User: An isoleucine on a helix of the target, a SinR-like protein from Allomuricauda, offers a greasy patch amid polar neighbours. My starting point is an 87-residue, three-helix minibinder.

Target: MGSFLISYDLYVPIRNHQLLVEEIQRIGNCRQCLDSLWVVKSNETCGLIKERLTKHIDRDDKLLVVGLKPHWAVHNLSKDCTDWLSKKI

Starting binder: SAEALIKEIGQPYLRIFKLVTRHPIAADDRAEFQRLVAEIVDLINRVEAGQVADPERDLRRVLRKFKRLHRKLKRRVAEAEAAAANN

This is the structural model for those sequences.
Amino acid sequence: MGSFLISYDLYVPIRNHQLLVEEIQRIGNCRQCLDSLWVVKSNETCGLIKERLTKHIDRDDKLLVVGLKPHWAVHNLSKDCTDWLSKKI
Amino acid sequence: SAEALIKEIGQPYLRIFKLVTRHPIAADDRAEFQRLVAEIVDLINRVEAGQVADPERDLRRVLRKFKRLHRKLKRRVAEAEAAAANN
């Protein structure tokens, strides 16, 4: 079970965002920690996660998937996100 | 431009989405958000098909609805958090 950061930059978010978020949530246990940034637990690789998510965005949208170590620091994130990170990452 | 307005609507949409997913939100407010999303998706499709006489006017109207909803939900969440802090 790995931990992953997912970040995106959507040109027209109203068109794709809901479908993208639904797919992120299907990957595994996750939390949205910034407006366009999620942390997720998954047994998949970065490549497979990226392939799943790109089906729901436009050609010019940007997507980044990065594997995480359990080593992080935060400033001014929500308590919900920070508590989740402490338990799961 | 119409394209710029469509992009601009994305900002309050994302902020409302964050409020709705992270806080208890009244059913009527949640329904209003879903109706606005449906309204803008339909309008964008009609604009792209060349079926709207004044796309910028109609998009500005929807942008104002999103901004108004965002302000209302921010206020209601802040009031709820203040009430919880006093108890």
């Amino acid at each position: 079970m790995g931990s992953f950061l997912i970040s995106y930059d959507l040109y027209v978010p109203i068109r794709n965002h809901q479908l993208l978020v639904e797919e992120i949530q299907r990957i595994g246990n996750c939390r949205q920690c910034l407006d366009s940034l999620w942390v997720v637990k998954s047994n998949e690789t970065c490549g497979l996660i990226k392939e799943r998510l790109t089906k729901h965005i436009d050609r010019d949208d940007k997507l980044l998937v990065v594997g995480l170590k359990p080593h992080w620091a935060v400033h001014n994130l929500s308590k919900d996100c920070t508590d989740w990170l402490s338990k799961k990452i | 431009s119409a394209e710029a307005l469509i992009k601009e609507i994305g900002q309050p949409y994302l902020r409302i989405f964050k409020l709705v997913t992270r806080h208890p939100i009244a059913a009527d407010d949640r329904a209003e958000f879903q109706r606005l999303v449906a309204e803008i998706v339909d309008l964008i499709n009609r604009v792209e098909a060349g079926q709207v006489a004044d796309p910028e006017r109609d998009l500005r109207r929807v942008l104002r609805k999103f901004k108004r909803l965002h302000r209302k939900l921010k206020r209601r969440v802040a009031e709820a958090e203040a009430a919880a802090a006093n108890n």

How do they meet?

Model: The binder's Y13, I40 and F66 rest against that isoleucine, the target's I14, while the binder's K18 and E48 form salt bridges with the target's D35 and R15. Every structure and binding effect here is computed, and none of these binders has been made or tested.

User: Categorise K to R at binder position 7: affinity-enhancing, affinity-reducing or affinity-neutral?

Model: Affinity-neutral, as predicted. Either side chain on the first helix lies against the target's Y11. The binder's R22 gains a hydrogen bond to the backbone of target Q32, without evident benefit. Lysine stays.

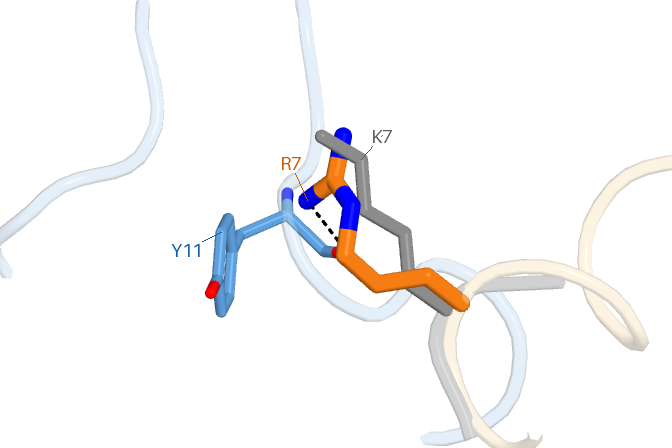
K to R at position 7 beside the target's Y11, with the old side chain gray, the new one orange and target residues blue. Each close-up shows one of several predicted models, with close polar atoms joined by dashes; a bond that most other predictions lack is treated as absent in the text.

User: Classify the effect of L to W at position 14: enhancing, neutral or detrimental?

Model: Detrimental, in the prediction. Leucine nestles against the target's P13 and H17, whereas the tryptophan variant cannot be placed reliably. The large ring may not fit, so leucine remains.

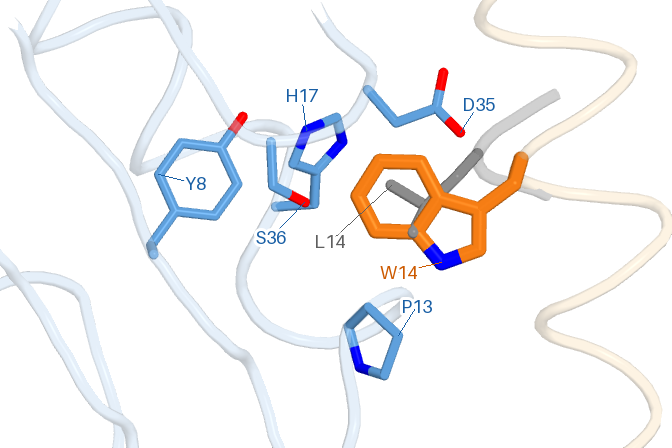
L to W at position 14, with the target's Y8, P13, H17, D35 and S36.

User: Explain what R to N at the binder's position 15 does to binding.

Model: It leaves predicted binding about unchanged. Neither residue keeps a lasting contact with the target in this comparison, and the substitution is dropped.

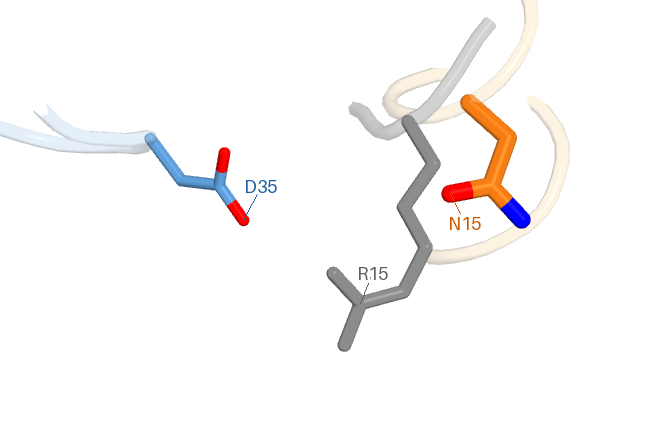
R to N at position 15, near the target's D35.

User: How would you categorise F to E at position 17?

Model: Strongly affinity-enhancing, by the prediction. Phenylalanine leans on the target's H17 and V21; glutamate still touches H17 and also hydrogen-bonds to it. Elsewhere, the binder's Y13 trades its contacts with H17 for packing on target P13, its N45 gains a hydrogen bond to target R15, and its F66 leaves target I14. A polar partner probably suits the histidine, though the wider rearrangement may contribute. This becomes the best design so far.

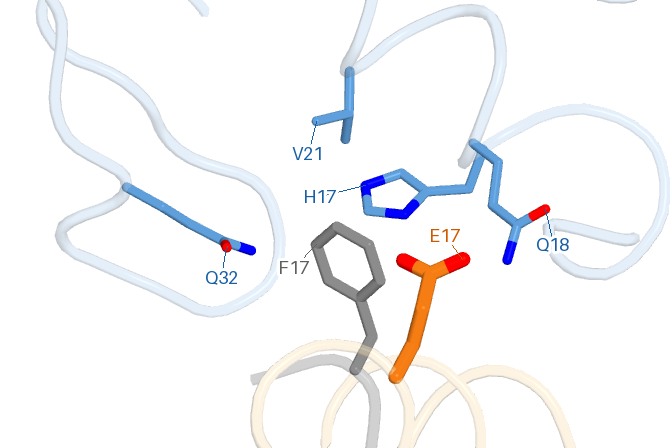
F to E at position 17, with the target's H17, Q18, V21 and Q32.

User: With that in place, classify K to R at position 18.

Model: Enhancing, as modelled. Lysine only forms a salt bridge with the target's D35. Arginine keeps it, lies along the target's Q32 and L34, and hydrogen-bonds to the backbone of C33. The binder's E17 stops packing against target H17, but arginine's longer reach and broad tip plausibly outweigh that. R18 is carried forward.

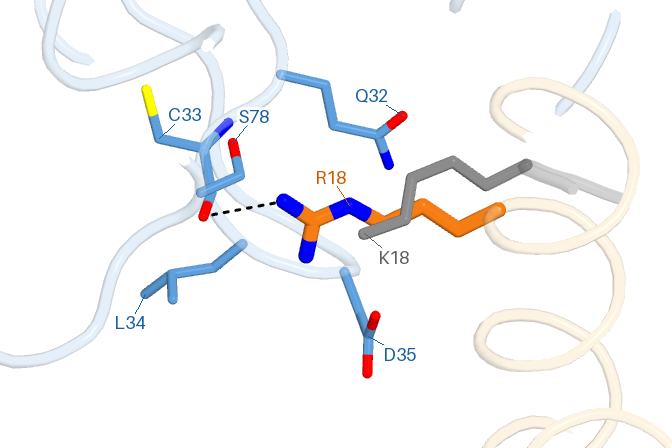
K to R at position 18, with the target's Q32, C33, L34, D35 and S78.

User: What does R to I at that position do?

Model: It impairs predicted binding. Isoleucine touches the target's Q32 and D35 but loses the salt bridge, the backbone hydrogen bond and the contact with L34. A short, branched hydrocarbon seems a poor match here. Arginine stays.

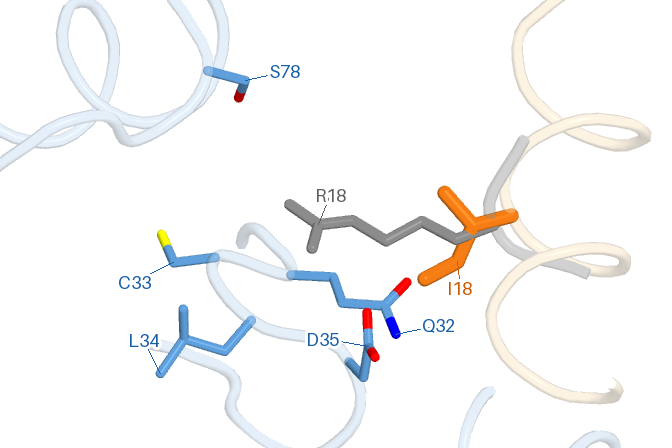
R to I at position 18, with the target's Q32, C33, L34, D35 and S78.

User: Which category fits Y to L at position 13?

Model: Sharply affinity-reducing, in the prediction. Tyrosine covers the target's P13 and I14, and with leucine no dependable binding arrangement emerges. Aromatic rings stack well on proline, which may be why tyrosine matters. It is retained.

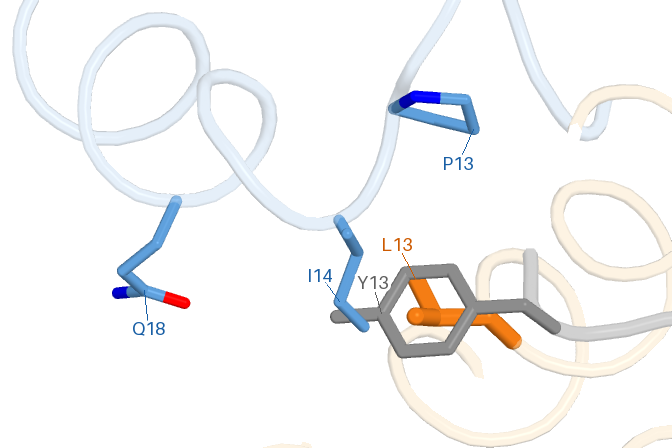
Y to L at position 13, with the target's P13, I14 and Q18.

User: Classify N to W at position 45, on the second helix.

Model: Detrimental, as computed. Asparagine hydrogen-bonds to the target's R15, while tryptophan finds no stable contact. A new hydrogen bond from binder R22 to target S78 apparently cannot compensate. Asparagine stays.

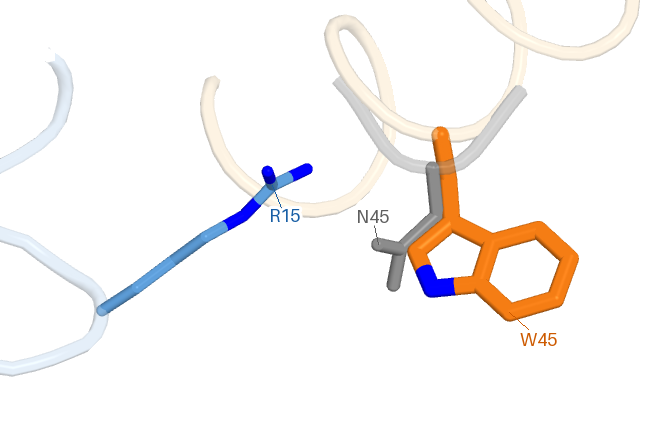
N to W at position 45, beside the target's R15.

User: Explain what R to Y at position 18 does.

Model: It leaves predicted binding much the same. Tyrosine rests on the target's Q32 alone, giving up arginine's links to C33, L34 and D35. The contacts do not explain why it holds up when isoleucine does not, but the salt bridge appears dispensable. The best design so far keeps arginine.

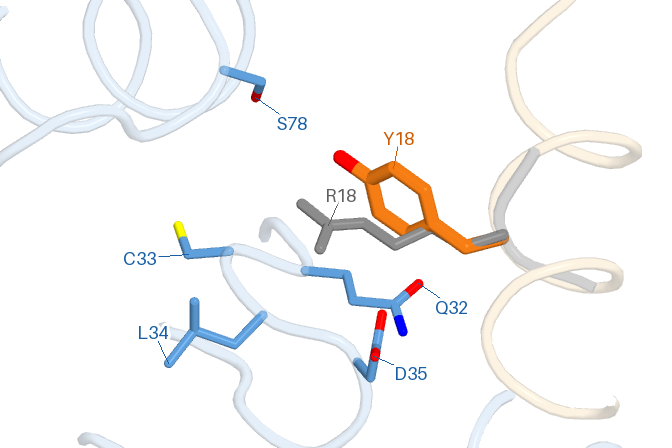
R to Y at position 18, with the target's Q32, C33, L34, D35 and S78.

User: Categorise I to F at position 44.

Model: Affinity-enhancing, according to the prediction. On the second helix, isoleucine only grazes the target's V12 and R15, whereas phenylalanine settles against V12 and I14. The binder's V37, V41 and F66 also close on target I14, suggesting that the ring completes a hydrophobic pocket around it. This is now the best design so far.

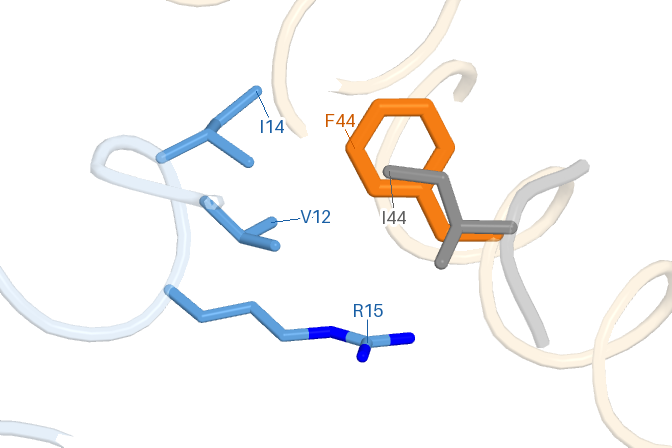
I to F at position 44, with the target's V12, I14 and R15.

User: How does Q to R at position 11 classify?

Model: Neutral, as predicted. Neither side chain at this first-helix position engages the target consistently, so the added charge has no partner there. Glutamine remains.

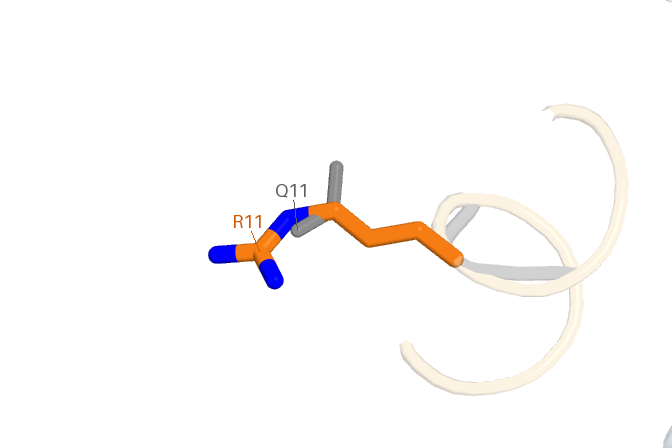
Q to R at position 11, with no target residue close enough to draw.

User: What does N to D at position 45 do to binding?

Model: Predicted binding is essentially unchanged. The hydrogen bond to the target's R15 becomes a salt bridge. Given the tryptophan result, a small polar partner seems to be what counts, charged or not. Asparagine is kept.

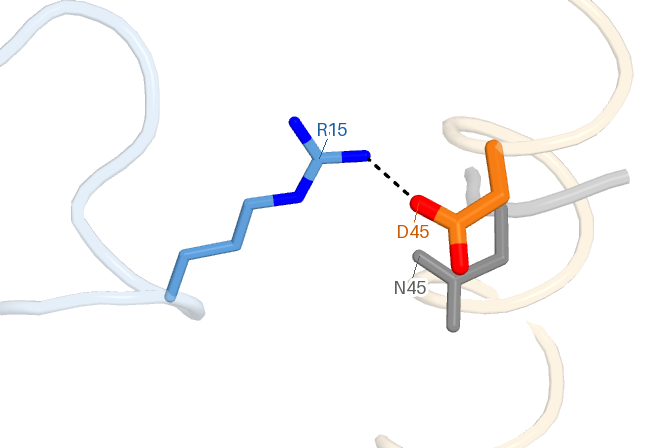
N to D at position 45, beside the target's R15.

User: Categorise R to E at position 76.

Model: Affinity-neutral, as modelled. This third-helix position has no persistent target contact with either charge. The reversal is not adopted.

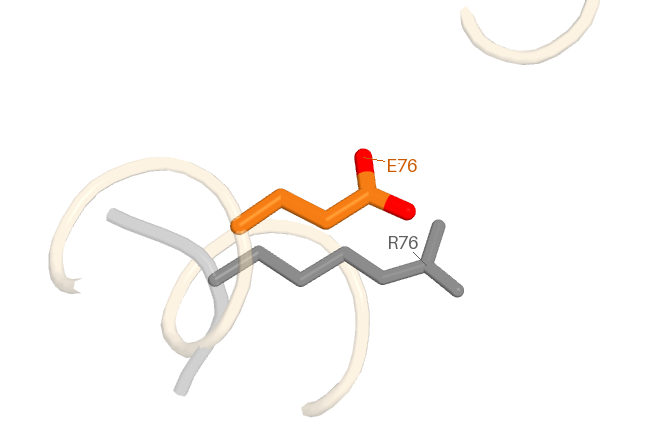
R to E at position 76, with no target residue close enough to draw.

User: Classify F to D at position 44.

Model: Severely detrimental, in the prediction. Aspartate forms a salt bridge with the target's R15 but abandons the ring's packing on V12 and I14. The binder's V37 and V41 also lose target I14, and its N45 loses target R15, although its E3 gains a hydrogen bond to target Y11. The new polar contacts seem a poor exchange for the hydrophobic pocket. Phenylalanine stays.

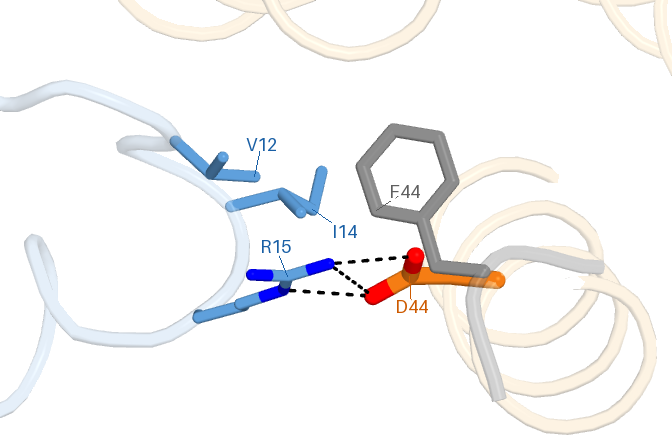
F to D at position 44, with the target's V12, I14 and R15.

User: Explain the effect of E to Y at position 48.

Model: It is expected to impair binding. Glutamate on the second helix pairs with the target's R15, while tyrosine merely brushes V12 and R15. Losing the charge pair without gaining real packing is the likely cost. Glutamate remains.

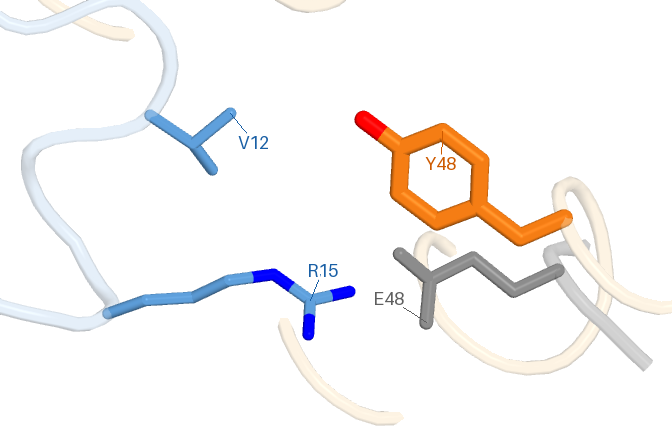
E to Y at position 48, with the target's V12 and R15.

User: And which category fits V to A at position 37?

Model: Affinity-neutral, as computed. Valine on the second helix presses against the target's I14 and alanine hardly reaches it, so this contact seems to add little. Valine is kept.

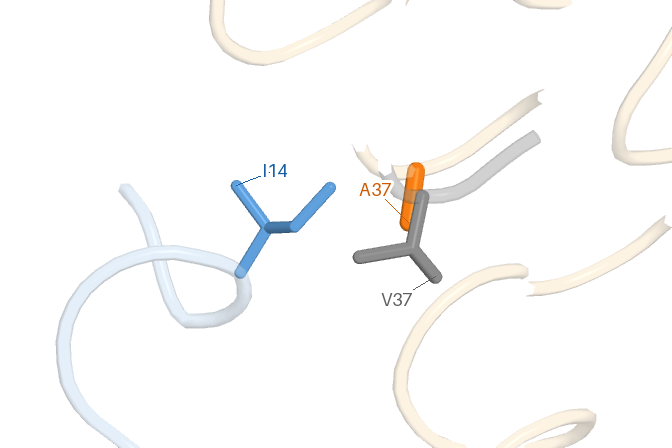
V to A at position 37, beside the target's I14.

User: Which design comes out best overall?

Model: The one combining F to E at position 17, K to R at position 18 and I to F at position 44. It is predicted to bind far better than the start, with a confidently modelled interface.

Final binder: SAEALIKEIGQPYLRIERLVTRHPIAADDRAEFQRLVAEIVDLFNRVEAGQVADPERDLRRVLRKFKRLHRKLKRRVAEAEAAAANN

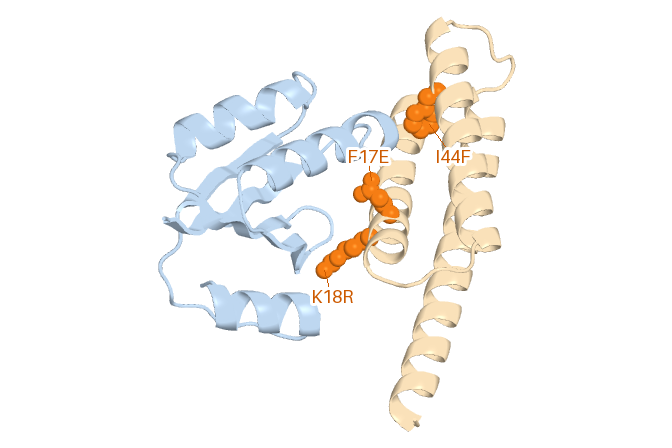
The whole final complex, with the target pale blue, the binder pale orange and the side chains that differ from the start as orange spheres.

User: What does this target want from a binder?

Model: The predictions favor a hydrophobic enclosure for the target's V12, P13 and I14, built from aromatic rings at binder positions 13 and 44 and leucine at 14. The binder's I40, V41 and F66 also line it, though no variant tests them.

Around that core, they favor polar partners: glutamate at 17 for the target's H17, and glutamate at 48 with asparagine or aspartate at 45 for the target's R15. At 18, arginine suits the target's stretch from Q32 to D35, and tyrosine does about as well. Binder positions 7, 11, 15, 37 and 76 tolerate the substitutions tried, even though the final model shows the binder's R15 pairing with target D35.

The predictions disfavor tryptophan at 14 or 45, leucine at 13, isoleucine at 18, tyrosine at 48, and aspartate at 44, where a salt bridge comes at the expense of hydrophobic packing.